# Minibinder variants against an Actinomycetes carrier domain-containing protein

The target is a carrier domain-containing protein from Actinomycetes.

Target sequence: MATNWDDTYEKLVRAALTDYPPTAPLRADVPLPAHGLDSLGMVGLSARLEDAYGIEFPEGALVPASFATAGDLWRVVSGCLADR

Starting minibinder: MSPEEELKAYIKRMVKDLIRNNEGESFVLIRVRPELEAVGRRMIKEKPDELRQLLIEAADEELYDVIPSSIEFHASDKGRVYIFVNVELQPGAQ

Nothing here was measured: every structure and every outcome is a model's prediction.

## The binder's sheet and first helix

The first mutant, p.Ser26Leu/p.Phe27His, is a poorer predicted binder than the starting design, which remains the template. Binder Phe27, on strand 1, nestles against target Met42, Val63, Pro64 and Phe67, while the binder's loop residue Ser26 only grazes that proline. A polar imidazole probably suits this greasy patch less well than a phenyl ring. However, the mutant cannot be placed reliably, and either edit could be responsible.

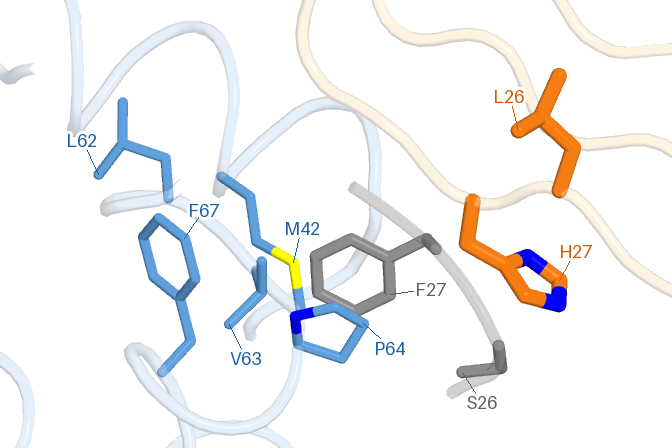
Close-up of p.Ser26Leu/p.Phe27His, with old side chains in gray, new ones in orange, and target Met42, Leu62, Val63, Pro64 and Phe67 in blue. Here and below, any dashes link polar atoms that lie close in one sampled model; some don't hold up in repeat predictions, and the text doesn't count them.

In helix 1, p.Tyr10Trp gives a predicted loss. The template's Tyr10 rests against Glu59 in a target loop. Tryptophan stays aromatic but is bulkier and lacks the hydroxyl, so it may fit less comfortably, although there is no dependable complex to check that against.

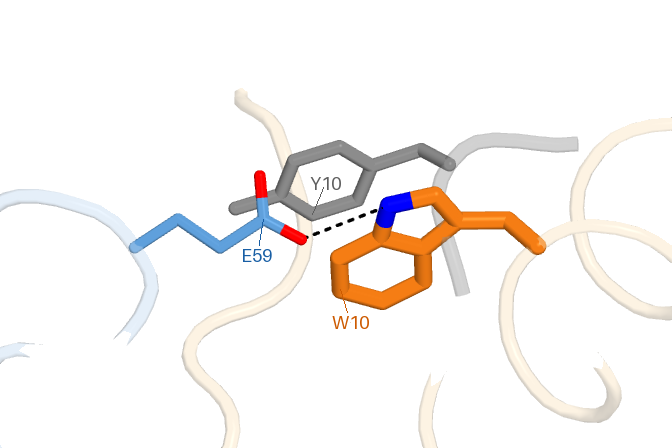
Binder edit p.Tyr10Trp beside target Glu59.

The edit p.Phe84Ser is computed to be unfavorable. From strand 4, binder Phe84 covers Ser39, Met42 and Val43 on a target helix. With serine there, the binding mode becomes uncertain, presumably because so short a side chain leaves the methionine and valine poorly covered.

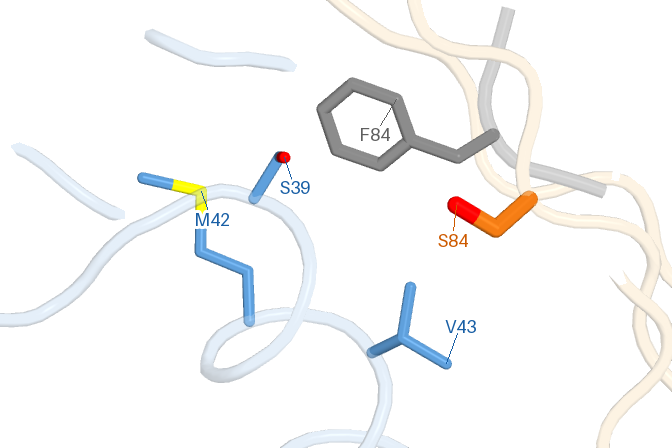
The p.Phe84Ser site with target Ser39, Met42 and Val43.

Back on strand 1, p.Phe27Met underperforms in silico. Methionine is still hydrophobic, yet the model finds no convincing arrangement for the pair. This suggests that the target patch around Val63, Pro64 and Phe67 prefers the flat, rigid phenyl ring to a flexible chain.

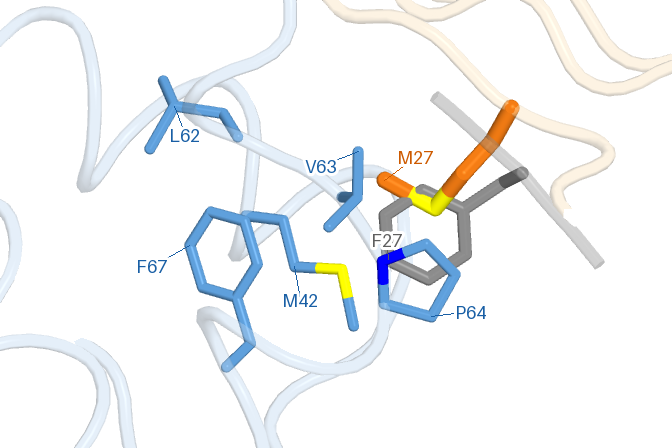
View of p.Phe27Met among target Met42, Leu62, Val63, Pro64 and Phe67.

With p.Phe84Asp, the design is less likely to bind, by the model. The ring that lay on target Ser39, Met42 and Val43 is gone, and no trustworthy pose emerges. Burying a carboxylate there should be costly, but since neutral serine also loses, the missing ring is the simpler explanation.

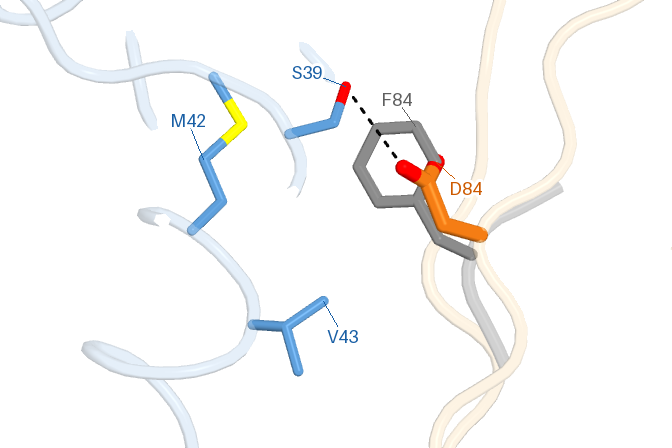
Target Ser39, Met42 and Val43 around binder edit p.Phe84Asp.

Also on strand 4, p.Tyr82Lys is a predicted loss. Binder Tyr82 lies across target Val43, Ala47 and Glu50 and hydrogen bonds to the glutamate. Lysine could in principle pair with that acid, but the mutant's placement is unresolved. A complementary charge apparently cannot replace the ring and its hydroxyl.

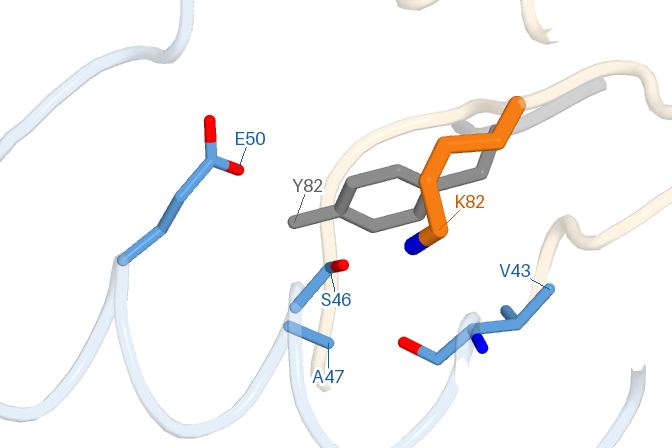
The p.Tyr82Lys mutant laid onto the template's pose, with target Val43, Ser46, Ala47 and Glu50.

The mutant p.Leu29Asn is a far poorer predicted binder. Binder Leu29, on strand 1, touches target Val43 and Leu62 and shares a backbone hydrogen bond with the latter. Asparagine has the same backbone groups, so the likelier problem is a polar amide between nonpolar side chains. The modelled complex is too uncertain to confirm this.

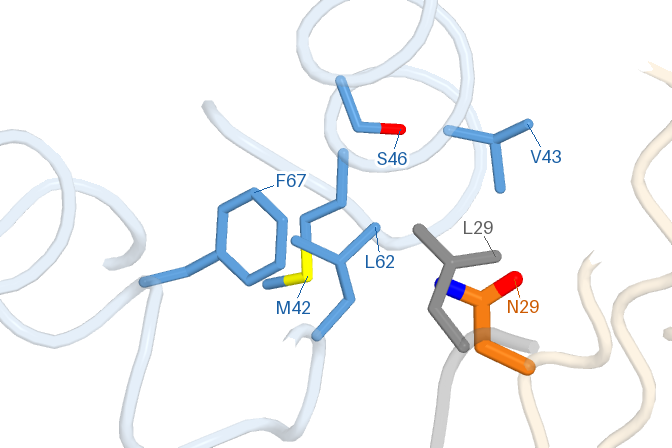
Close-up of p.Leu29Asn with target Met42, Val43, Ser46, Leu62 and Phe67.

Together, p.Met14Glu/p.Phe27Asp are computed to be unfavorable. Binder Met14, in helix 1, leans on target Glu59, so a glutamate there may be repelled, while aspartate offers a charge to the hydrophobic patch that held binder Phe27. The mutant has no reliable geometry, and the two effects cannot be separated.

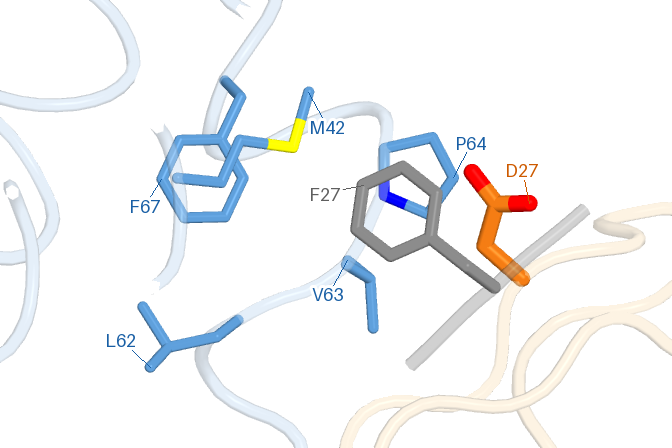
The p.Phe27Asp edit overlaid on the template's pose, near target Met42, Val63, Pro64 and Phe67.

## Strand 3 and the target helix

The pair p.Glu72Ile/p.Phe73Leu brings a large predicted gain and becomes the template. On strand 3, binder Glu72 hydrogen bonded to target Ser39, whereas Ile72 sits against target Ser39, Leu40 and Val43. Trading a polar bond for nonpolar packing plausibly helps on this helix face. Binder position 73 has no persistent target contact before or after, but its edit may still contribute.

Elsewhere, binder Arg31 picks up target Glu56 and binder Tyr10 leaves target Glu59. Binder Leu29 loses both its contact with target Val43 and its backbone bond to target Leu62.

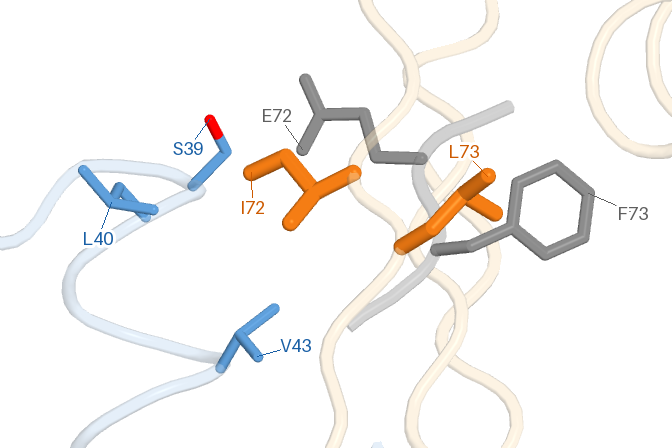
Binder edits p.Glu72Ile/p.Phe73Leu with target Ser39, Leu40 and Val43.

## The patch around target Pro64

Adding p.Glu25Ile makes a much better predicted binder, and the edit is carried forward. This binder loop position contacts target Pro64 both before and after, so the difference seems to lie in the chemistry. Proline's nonpolar ring offers a carboxylate nothing to pair with, whereas isoleucine can shield it from water.

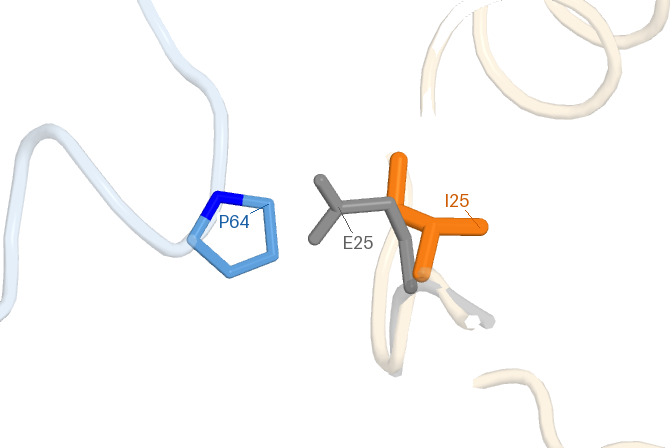
The p.Glu25Ile edit next to target Pro64.

On this template, p.Phe27Trp underperforms badly in silico. Tryptophan reaches the same target residues as phenylalanine: Met42, Val63, Pro64 and Phe67. Binder Leu29 loses target Phe67 but recovers target Val43 and the backbone bond to target Leu62, and binder Leu18 meets target Gly60. These contacts do not explain so large a loss, though the bigger indole may shift how the sheet sits.

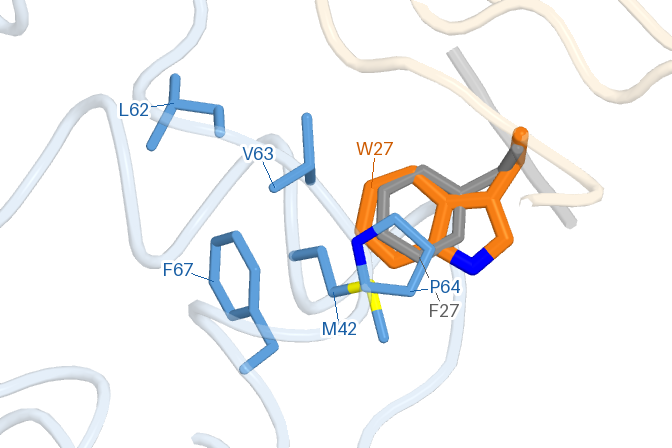
Target Met42, Leu62, Val63, Pro64 and Phe67 around binder edit p.Phe27Trp.

A large predicted loss follows from p.Phe27Arg. Arginine merely skims target Met42 and Pro64 and gives up Val63 and Phe67, as might be expected of a charged group on a hydrophobic surface. Binder Tyr82 also lets go of target Val43. A new salt bridge from binder Arg31 to target Glu56 and a hydrogen bond from binder Lys78 to the backbone of target Asp51 do not compensate.

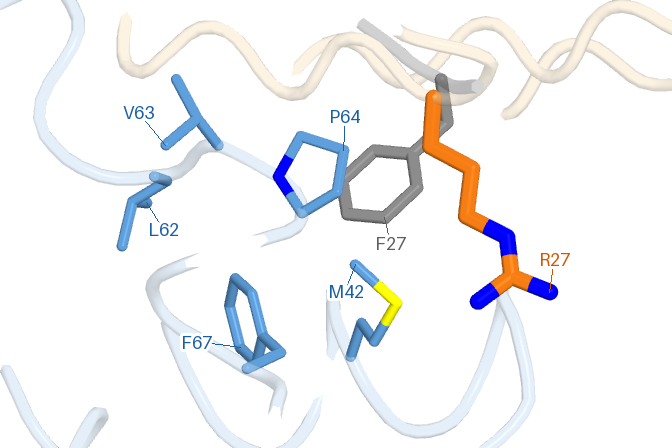
View of p.Phe27Arg with target Met42, Leu62, Val63, Pro64 and Phe67.

The double mutant p.Asn22Tyr/p.Phe27Leu is much less likely to bind, by the model. In the template, the binder's loop residue Asn22 just brushes target Val63, while binder Phe27 spans the patch. The mutant has no well-defined position on the target. Losing the phenyl ring would fit the other results at position 27, but the tyrosine cannot be ruled out.

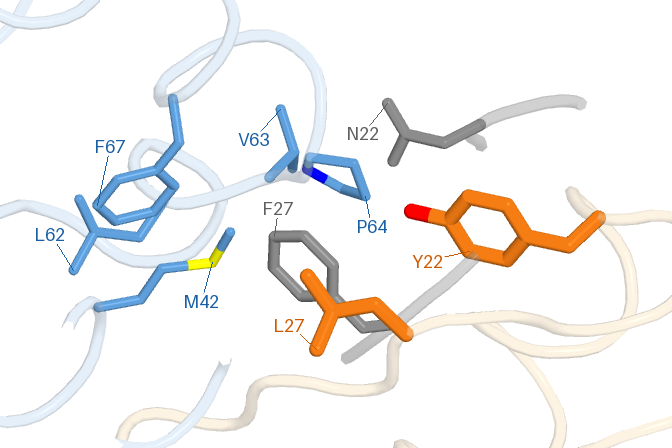
Binder edits p.Asn22Tyr/p.Phe27Leu near target Met42, Val63, Pro64 and Phe67.

## The binder's third helix and fourth strand

The edit p.Leu54Ala is computed to be favorable and joins the template. Neither leucine nor alanine at this helix 3 position makes lasting contact with the target, although binder Asn22 now settles against target Val63. The smaller side chain might let the binder's fold adjust, but the contacts give no direct explanation.

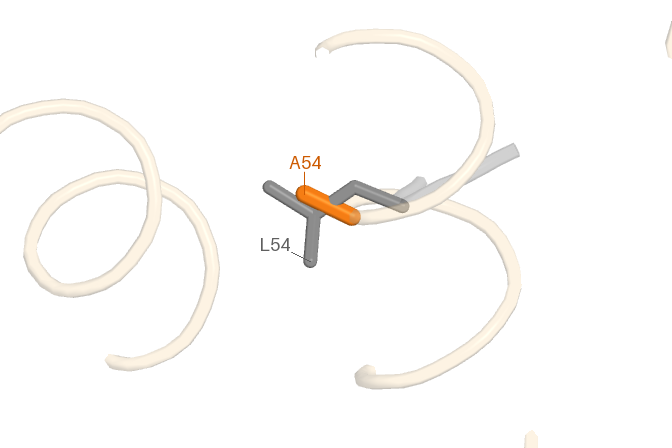
Close-up of p.Leu54Ala, with no target residue near enough to draw.

With p.Asn22Tyr/p.Arg80His, predicted binding is essentially unchanged, so the template stays. On strand 4, binder Arg80 formed salt bridges to target Glu50 and Asp51 and a hydrogen bond to the backbone of target Ile55. The shorter histidine hardly reaches that aspartate. Meanwhile, binder Tyr22 keeps target Val63 and adds a hydrogen bond to the backbone of target Gly60, and binder Pro34 contacts target Glu56. Gains and losses may cancel, or neither edit may matter much.

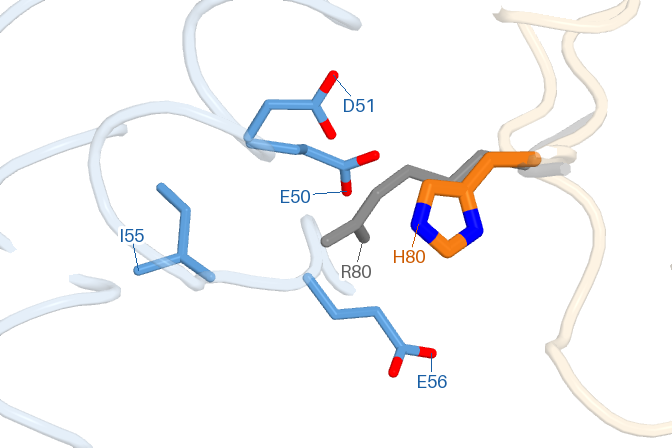
The p.Arg80His edit with target Glu50, Asp51, Ile55 and Glu56.

In silico, p.Tyr82Val underperforms by a wide margin. The template's Tyr82 stretches over target Val43, Ser46, Ala47 and Glu50, hydrogen bonding to the last, whereas valine reaches only Val43. As with lysine, the inference is that this helix face needs the broad phenol ring.

The change also spreads. Binder Arg13 loses its salt bridge to target Glu59, which binder Tyr10 now touches and hydrogen bonds to. Binder Asn22 and Arg31 stop packing against target Val63 and Glu50, respectively.

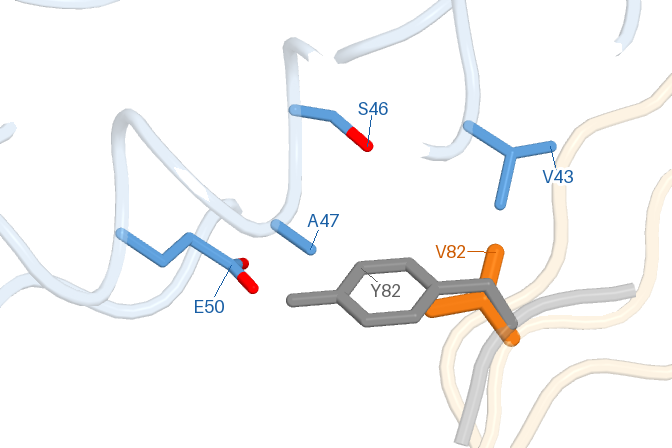
Binder edit p.Tyr82Val facing target Val43, Ser46, Ala47 and Glu50.

Further along strand 4, p.Asn86Glu is computed to be strongly unfavorable. Neither side chain consistently touches the target. Binder Asn22 loses target Val63, binder Arg31 gains a salt bridge to target Glu56, and binder Leu29 regains target Val43 and its backbone bond to target Leu62. These shifts do not account for the result. Added negative charge near an acidic target is one possible cause.

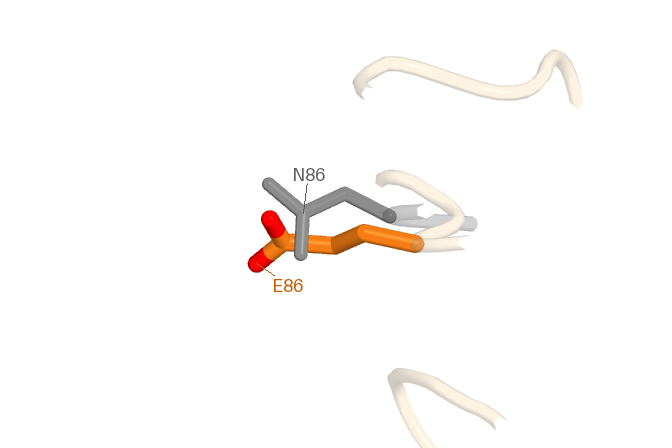
Close-up of p.Asn86Glu, with no target residue within drawing distance.

## The interface as a whole

The best design carries p.Glu25Ile/p.Leu54Ala/p.Glu72Ile/p.Phe73Leu. It is a far better predicted binder than the start, and its interface is modelled with confidence.

Final sequence: MSPEEELKAYIKRMVKDLIRNNEGISFVLIRVRPELEAVGRRMIKEKPDELRQALIEAADEELYDVIPSSIILHASDKGRVYIFVNVELQPGAQ

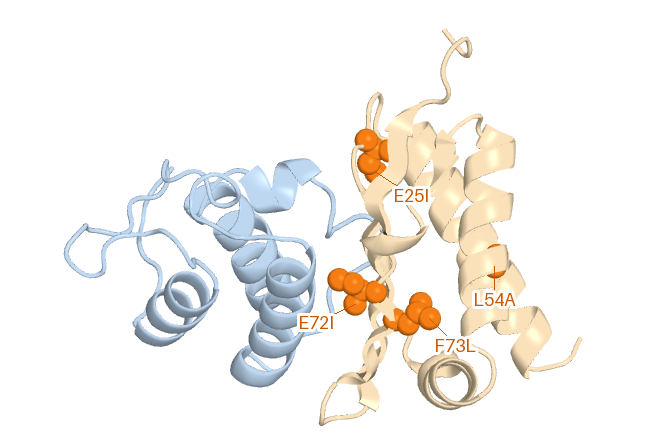
The whole final complex, with the target in pale blue, the binder in pale orange and side chains that differ from the start as orange spheres.

The predictions favor a hydrophobic sheet face laid over target Met42, Val43, Leu62, Val63, Pro64 and Phe67. On the binder, position 27 does best as phenylalanine, with even methionine and tryptophan falling short. Leu29 and Phe84 are preferred to the polar replacements tried, and Tyr82 supplies both a broad ring and a hydrogen bond to target Glu50. At the edges, the model favors isoleucine over glutamate at binder position 25 and, in company with Leu73, at position 72. Away from the contact surface, it prefers binder Ala54 to leucine.

Around this core, binder Arg13 pairs with target Glu59, binder Arg31 with target Glu50, and binder Arg80 with target Glu50 and Asp51. The last of these arginines can give way to histidine, at least alongside binder Tyr22.

The predictions argue against putting charged or small polar residues in the core, resizing its aromatic side chains, or placing tryptophan at binder position 10 or glutamate at 86. Extra hydrogen bonds and salt bridges are a poor guide by themselves, since several of the largest predicted losses come with new ones.